Researcher: A methionine, the second of two in a row along a strand, stands out at this site on an archaeal aspartate carbamoyltransferase regulatory chain.

The target is: MPLVVEKIENGTVIDHIPAGLGLKVLEILKIDRTYGARVALMMNVPSKKIGKKDIVKVEGKQLDEKAVNRIALVAPNATLNIIRKANVVEKKVVQLPKELLGVSKCPNPQCITNLEPIETIFRMENSKSSKYRCGFCEMAFEANELLL

The starting binder, a 70-residue minibinder, is: EEYEYDYEYVLVLIGVDDDGNVVVDVYLVTENDDGEEDFKLVARFSNLSLLLKYADVIEKQFGVKLTVKQ

Co-folded model of the target and the binder:
């Protein structure tokens, strides 16, 4: 029965997700709300690179830039594989961008972006850190505080 | 000799049944002595939200880890 996860014809495979975060990636992709394709989540898979990993396979769906950036907040350094005709046609490492435009709400409830229809912007505070500074209230947050 | 219920990973499949209803199946996956994967269905949910709600129960029942926060 589960042989469907061996190979997909067209879609996206998100590899090297830290173990335990794969379900969060599914939430970010809104799989429960926009369901129309088959999805496989493999959890606690042995990984030579990070010890244990989760893997998400989404049949028939290509991720837009905002989805990729939200995944980066959860799983920086995950590997995104684009599959066409059962082949990997593109492979890239998801990285935290220097700037997050319209990706998440500001965690500060008093920030003007939560009171007015203003698109949020967060800027990476340090290249070795996952901390972002809000462009409006100037408070700093960890990347995992910016998750929906 | 070997741990009989050692699992290699957990597999969650999200799809639809013959009636078009969403099905979320949770399997424990182990490797048998022949190097082939064995799949044991341990839970079935009608949506992802229910899996998230009961993840802690599955973790305790089967000795697995599904989430960082749950």
């Amino acid at each position: 029965m589960p042989l469907v996860v061996e190979k997909i014809e067209n879609g996206t495979v998100i590899d090297h997700i830290p173990a335990g975060l794969g379900l969060k990636v599914l939430e970010i992709l809104k799989i429960d709300r926009t369901y129309g394709a088959r999805v496989a989540l493999m959890m606690n898979v042995p990984s030579k690179k990070i010890g244990k990993k989760d893997i998400v396979k989404v049949e028939g769906k290509q991720l837009d830039e905002k989805a990729v950036n939200r995944i980066a907040l959860v799983a920086p350094n995950a590997t995104l594989n684009i599959i066409r005709k059962a082949n990997v046609v593109e492979k890239k490492v998801v990285q935290l961008p220097k700037e997050l435009l319209g990706v998440s709400k500001c965690p500060n409830p008093q920030c003007i972006t939560n009171l007015e229809p203003i698109e949020t912007i967060f800027r990476m505070e340090n290249s070795k850190s996952s901390k972002y500074r809000c462009g409006f209230c100037e408070m700093a947050f960890e990347a995992n505080e910016l998750l929906l | 000799e070997e741990y009989e219920y050692d699992y290699e990973y957990v597999l969650v499949l999200i799809g639809v049944d013959d009636d078009g209803n969403v099905v979320v199946d949770v399997y424990l996956v182990t490797e048998n002595d022949d190097g082939e994967e064995d799949f044991k269905l341990v839970a079935r949910f009608s949506n992802l939200s229910l899996l998230l709600k009961y993840a802690d129960v599955i973790e305790k029942q089967f000795g697995v880890k599904l989430t960082v926060k749950q």

How do they meet?

Modeller: Every structure and outcome here is computed, with effects on binding inferred from models of the complex rather than measured. That methionine is target M43. The binder's first strand pairs with the target's through backbone hydrogen bonds: V10 to M43, V12 to L41 and I14 to V39. The binder's helix lies against target L23, L26 and E27. Each step makes substitutions in the incumbent, the best binder so far.

Researcher: Step 1 makes Y7T and L11I in the first strand. Y7 has no steady contact, while L11 rests on target P2 and V5. What happens?

Modeller: The pair is predicted to be harmful. T7 finds no partner, and I11 only grazes target L41 and M42. Backbone hydrogen bonds to target D32 and N44 also disappear. Isoleucine branches closer to the backbone and may not reach as leucine does, though Y7T could contribute.

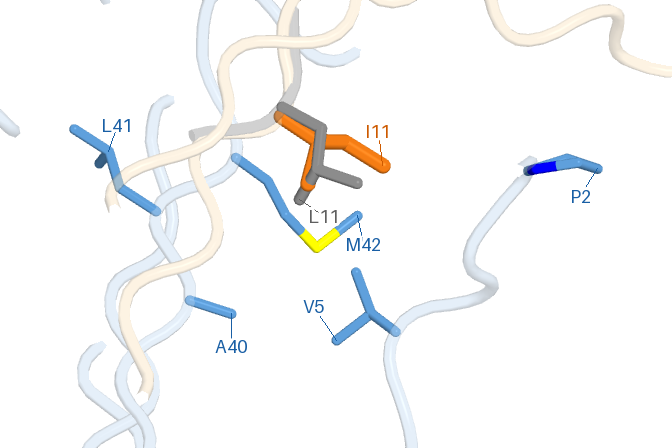
L11I near target P2, V5, L41 and M42, with the old side chain gray, the new one orange and target residues blue. Only one of the repeated predictions is pictured each time, with dashes for its possible hydrogen bonds; the text follows the consensus of the predictions, so the two can differ.

Researcher: Step 2 makes E4N and T67L in loops. E4 has no steady partner, and T67 brushes target G20 and L23.

Modeller: These are predicted to be harmless, with no gain, so the incumbent stays. N4 remains free. L67 settles on target L23 while binder L11 loses target P2, perhaps an even trade.

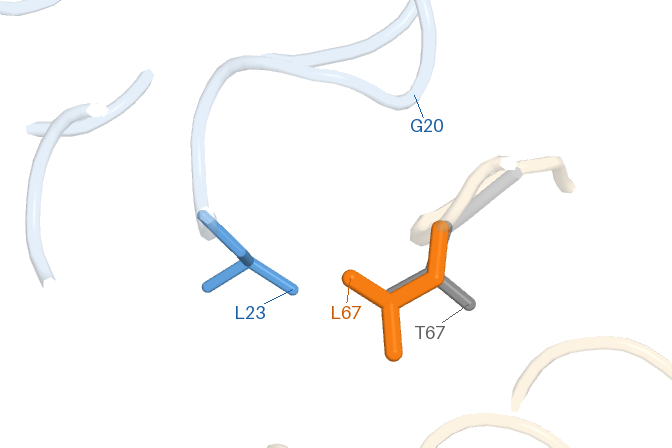
T67L beside target G20 and L23.

Researcher: Step 3 combines V10Y, L11A and V12K. The valines pair with and pack against target M43 and L41, and L11 touches target P2 and V5.

Modeller: This is predicted to be very harmful. No reliable binding arrangement emerges, so the new contacts are unknown. Enlarging one hydrophobic side chain, shortening the next and charging a third probably disrupts the paired strand.

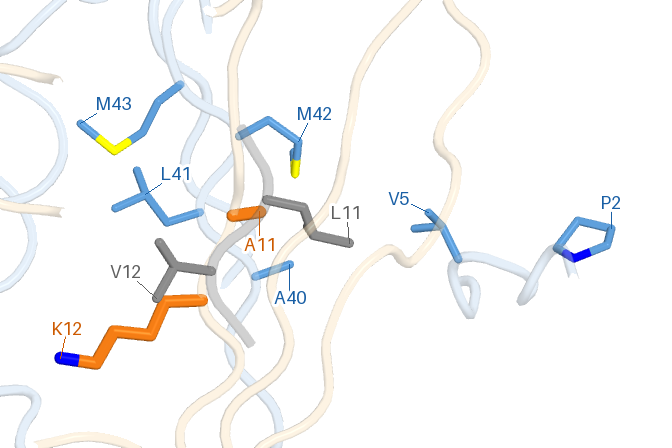
L11A and V12K with target P2, V5, L41 and M43.

Researcher: What about V12E and L48K in step 4? V12 pairs with target L41, and L48, in the helix, lies on target L26 and D32.

Modeller: Severe harm is predicted, again without a trustworthy placement of the binder. Both substitutions put charges where hydrophobic side chains sat, and shedding water from a charge is costly. Either could be responsible.

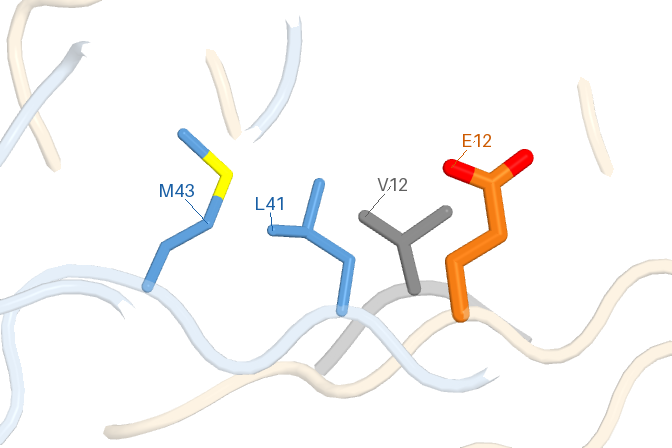
V12E near target L41 and M43.

Researcher: Step 5 makes L11F, I14L and Y27F. L11 and second-strand Y27 share target P2, L11 also meets target V5, and I14 bonds to target V39.

Modeller: The set is predicted to be harmful. Yet F11 adds target A40 and M42, L14 adds target I31, and F27 keeps P2. Binder L13 does lose A40, so the larger ring may crowd its neighbour. Extra contacts need not mean a better fit.

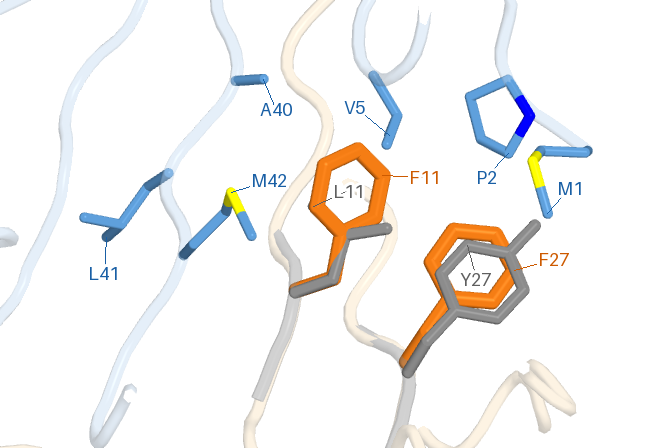
L11F and Y27F around target P2, V5, A40 and M42.

Researcher: Step 6 brings Y9V, V10P and L52F. Y9 covers target M42 and V45, V10 pairs with target M43, and helix residue L52 meets target L23 and E27.

Modeller: Together they are predicted to be strongly harmful. V9 only skims target M43 and V45, while P10 and F52 keep the old partners. Losing the aromatic cover may matter. Proline also suits strands poorly, lacking a backbone NH, although a hydrogen bond to M43 survives.

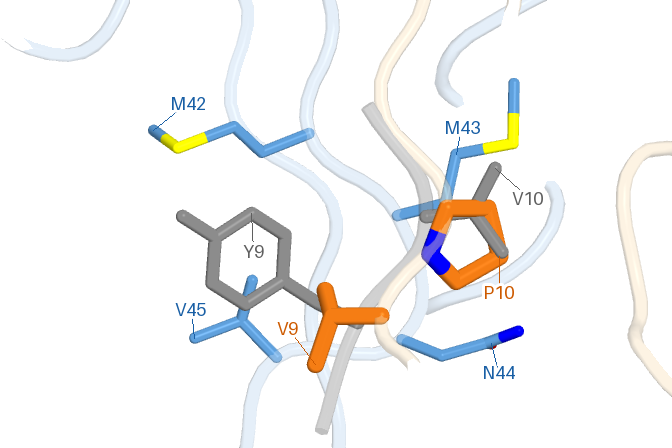
V10P and Y9V along target M42, M43, N44 and V45.

Researcher: Step 7 makes Y9F, L11I and G15V. Y9 lies on target M42 and V45, L11 on target P2 and V5, and G15 has no steady partner.

Modeller: The prediction is that this is harmful. F9 adds target N44 and V15 reaches target R38, but I11 keeps only V5. Binder L13 trades target P2 for R38, and binder L48 leaves target D32. That suggests the binder shifts in its seat.

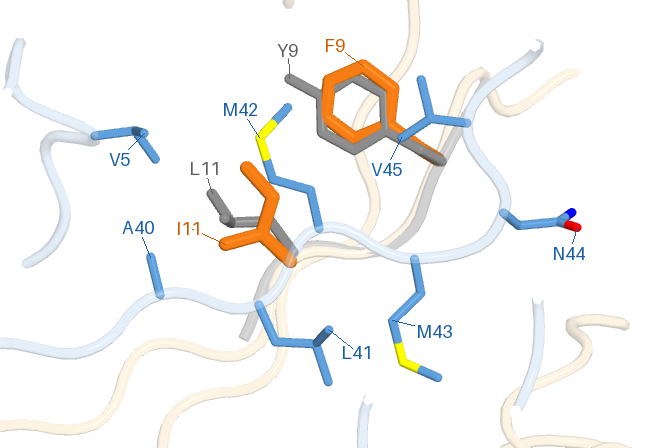
Y9F and L11I near target V5, M42, N44 and V45.

Researcher: In step 8 we have L13R, K65M and L66I. L13 nestles among target P2, V4 and A40. In the loop after the helix, K65 has a backbone hydrogen bond to target N44, and L66 touches target M43.

Modeller: This one is predicted to be very harmful. R13 abandons its hydrophobic partners for target L3 and lies near the like charge of target R38. Binder L11 and F39 lose target P2. M65 keeps the bond and I66 adds target L23, so arginine is the likeliest cause, though untested alone.

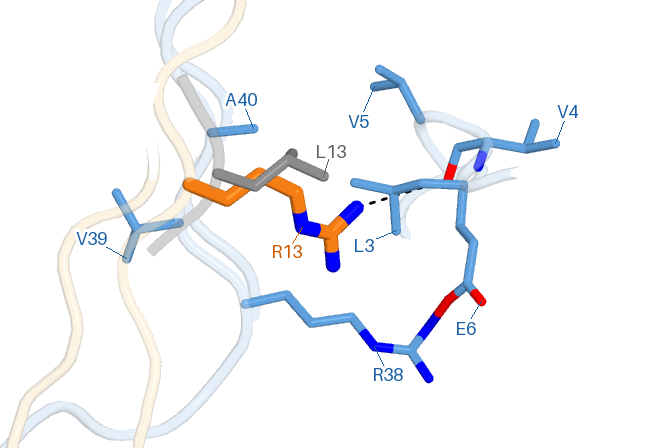
L13R among target L3, V4, R38 and A40.

Researcher: Step 9 pairs L52I with L66M. L52 touches target L23 and E27, and L66 touches target M43.

Modeller: The pair is predicted to be helpful and becomes the incumbent. I52 keeps only E27, while M66 spans L23 and M43. Binder K65 gains target A19, though binder V68 loses its backbone bond to target G20. Flexible methionine may fill the space between helix and strand well. But I66 reached both partners too, so bridging alone is no guarantee, and L52I may share the credit.

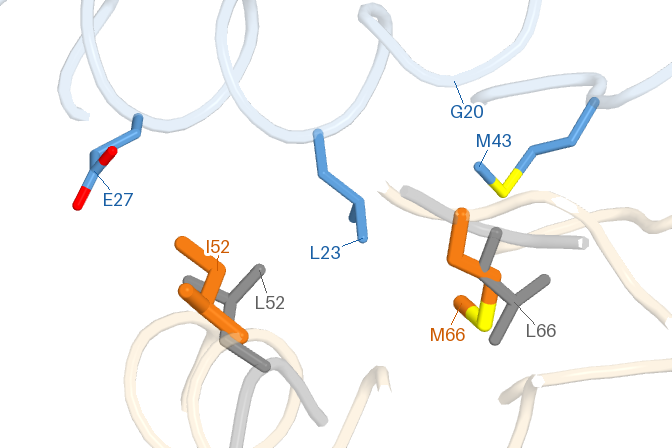
L66M and L52I near target L23, E27 and M43.

Researcher: Step 10 makes Y9F, L11K and V16A. Y9 lies on target M42 and V45. L11 now only grazes target P2, A40, L41 and M42, and V16 brushes target G36.

Modeller: These are predicted to be harmful. F9 keeps its partners, K11 leans on M42, and A16 has no steady contact. Binder E37 nears the like charge of target E6, and binder K65 loses its bond to target N44. Lysine may be unwelcome in these mostly nonpolar surroundings.

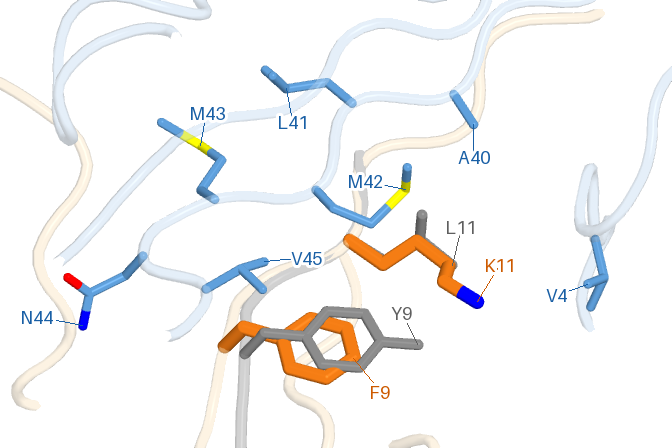
Y9F and L11K beside target A40, M42 and V45.

Researcher: Step 11 makes V16K, E31V and V68P. V16 brushes target G36, second-strand E31 has no steady partner, and loop residue V68 rests on target G20 and L21.

Modeller: This trio is predicted to be helpful, and all three are carried forward. K16 lies against target Y35, V31 stays free, and P68 keeps L21. Binder Y7 gains target P46. Lysine's long chain can pack on an aromatic ring, and proline may steady a loop that has already lost its bond to G20. Neither effect is isolated.

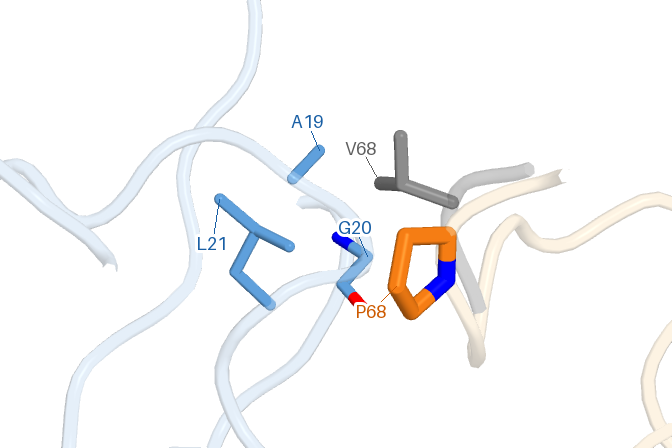
V68P beside target A19, G20 and L21.

Researcher: Step 12 makes V22T, N47S and K65R. Second-strand V22 packs against target Y35, loop residue N47 grazes it, and K65 lies on target A19 and G20.

Modeller: The predicted effect is neutral, so none is kept. T22 and S47 just reach target D32, and R65 has a backbone hydrogen bond to target N44. Binder L13 and I14 lose target V4 and I31. Gains and losses may cancel.

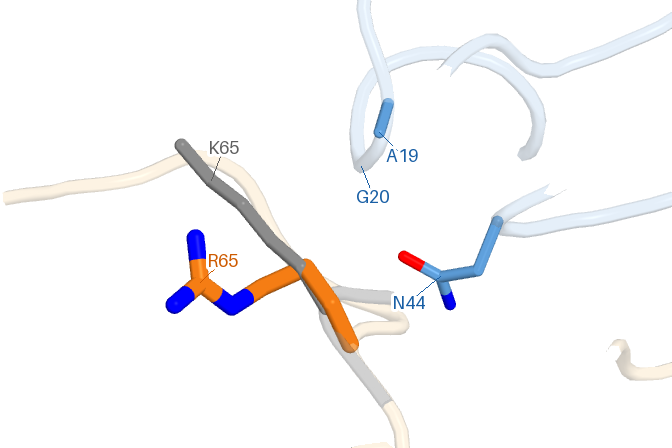
K65R near target A19, G20 and N44.

Researcher: Step 13 has K40T in the third strand and K53A in the helix. Neither lysine steadily touches the target.

Modeller: The pair is predicted to be harmless, and the incumbent stands. The replacements make no steady contact either, which probably explains it, although binder L13 loses target V4.

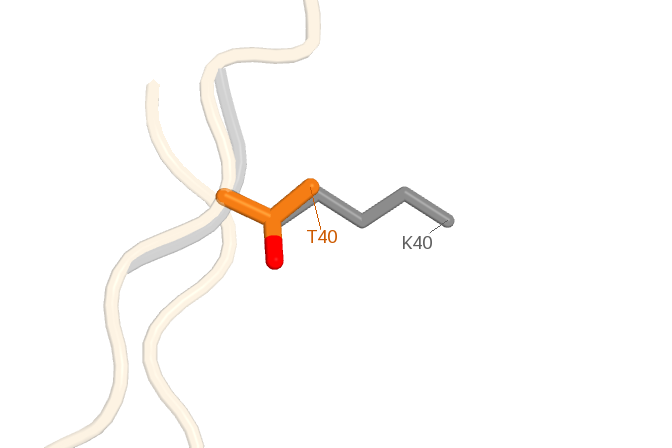
K40T, with no target residue close enough to draw.

Researcher: Step 14 makes L11I, V12F and I14Y. L11 touches target P2, V12 pairs with target L41, and I14 now packs on target I31, Y35 and V39.

Modeller: Substantial harm is predicted. I11 moves to target V4 and M42, F12 adds target L23, and Y14 loses I31 while hydrogen bonding to the backbone of target D32. The strand pairing persists, so I suspect the rings are too bulky for this space, though L11I may contribute.

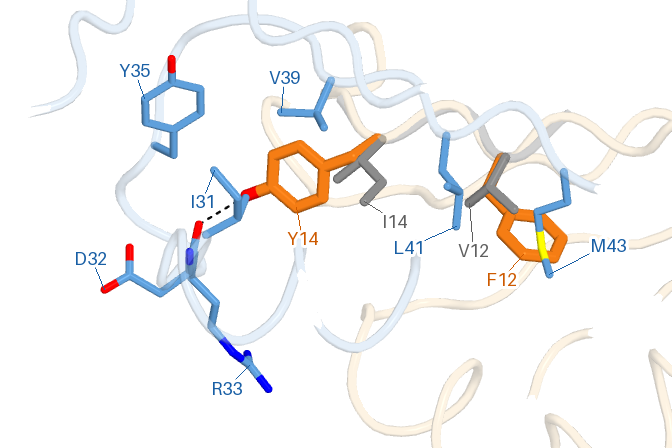
I14Y and V12F among target I31, D32, Y35, V39 and L41.

Researcher: Step 15 applies E4N and T67L to the present incumbent. E4 is free, and T67 skims target G20 and L23.

Modeller: They are predicted to be harmless and are not adopted. N4 stays free, L67 only skims the same pair, and binder I14 loses its packing on target V39. Both positions seem peripheral.

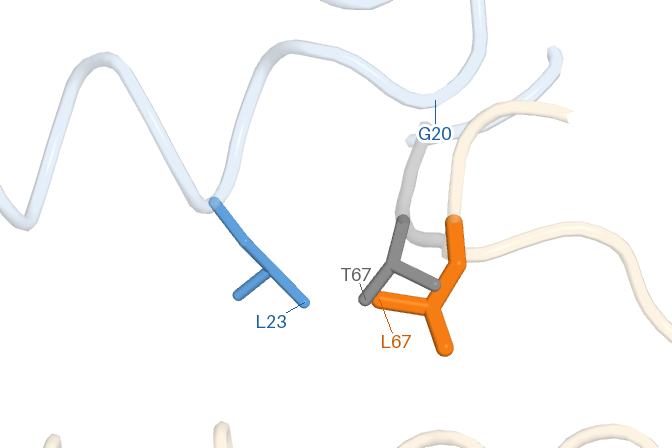
T67L next to target G20 and L23.

Researcher: Step 16 takes N47S with K65R. N47 grazes target Y35, and K65 rests on target A19 and G20.

Modeller: No real change is predicted, and the incumbent remains. S47 has no steady partner. R65 keeps both contacts and bonds through its backbone to target N44, while binder V10 and L13 lose packing on target M43 and V4. Arginine appears to do much the same job as lysine.

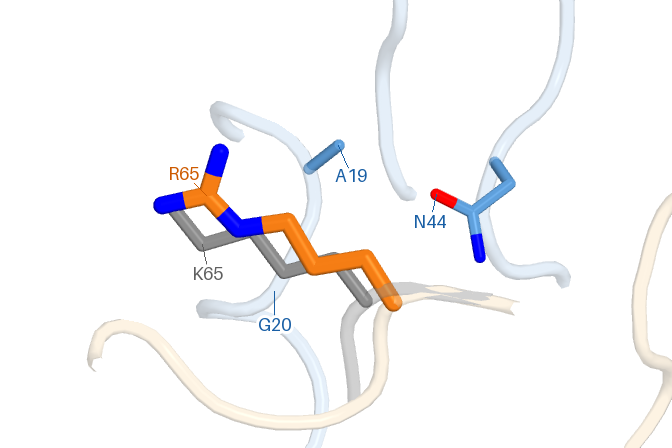
K65R with target A19, G20 and N44.

Researcher: Step 17 makes D19N and N47S, both in loops. D19 has no steady partner, and N47 brushes target Y35.

Modeller: These too are predicted to be harmless, with nothing carried forward. N19 stays free and S47 merely grazes target D32. Small polar side chains seem interchangeable at this rim.

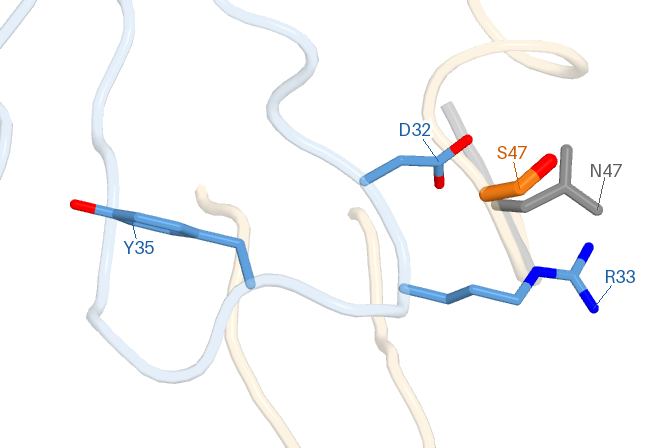
N47S near target D32, R33 and Y35.

Researcher: Step 18 combines D33K, K65R and T67L. Loop residue D33 is free, K65 lies on target A19 and G20, and T67 skims target G20 and L23.

Modeller: The combination is predicted to be neutral and is set aside. K33 finds no partner, R65 brushes target M43 and N44, and L67 remains marginal. Binder L13 and I14 lose packing on target V4 and V39. The contacts don't explain why that costs so little.

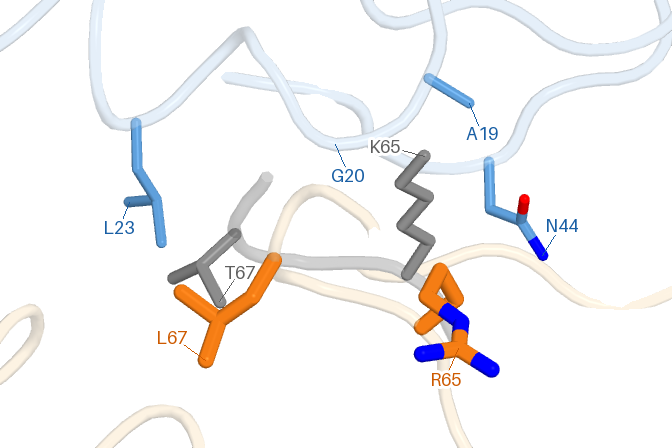
K65R and T67L near target A19, G20, L23 and N44.

Researcher: Step 19 makes D18K and T67L. D18 sits in a loop without a steady partner, and T67 grazes target G20 and L23.

Modeller: The pair is predicted to be harmless, leaving the incumbent in place. K18 stays free and L67 grazes the same residues. The charge reversal is probably too far from the target to matter.

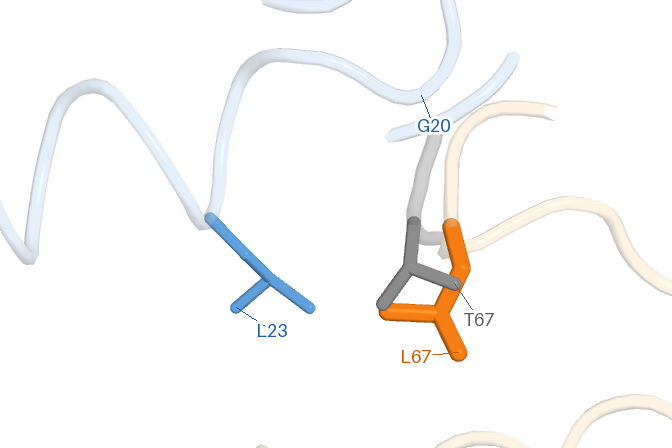
T67L alongside target G20 and L23.

Researcher: Which design comes out best?

Modeller: The incumbent from step 11, carrying V16K, E31V, L52I, L66M and V68P. Its modelled interface is confident, and it is predicted to be far better than the start.

Its sequence is: EEYEYDYEYVLVLIGKDDDGNVVVDVYLVTVNDDGEEDFKLVARFSNLSLLIKYADVIEKQFGVKMTPKQ

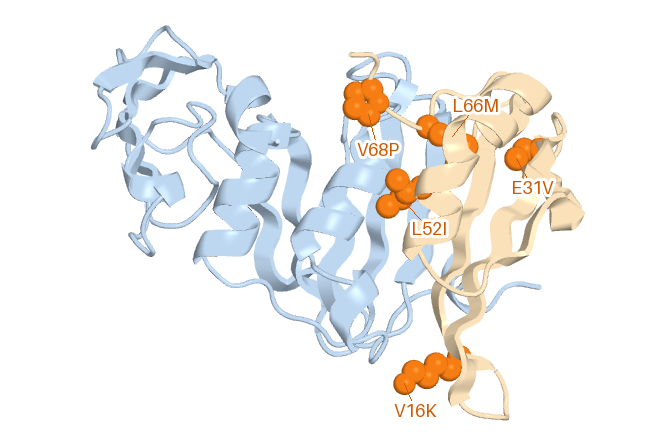
The final complex, with the target pale blue, the binder pale orange and side chains that differ from the start as orange spheres.

Researcher: So what does this target want from a binder?

Modeller: The predictions favor a strand paired with target V39, L41 and M43, with compact, branched hydrophobic side chains at binder 10, 12 and 14. On its other face, they favor tyrosine at binder 9 over target M42 and V45, and leucines at 11 and 13 toward target P2. Every step replacing L11 fares worse, though always alongside other substitutions.

Around that strand, they favor aliphatic residues at binder 48, 51 and 52 against the target helix, methionine at 66 between target L23 and M43, lysine at 16 on target Y35, and proline at 68 on target L21. Binder 18, 19, 33, 47 and 67 seem tolerant but offer little. Since the substitutions come in groups, the cautions are inferences: avoid charges at binder 11, 12, 13 and 48, bulky rings at 10, 12 and 14, and proline in the paired strand.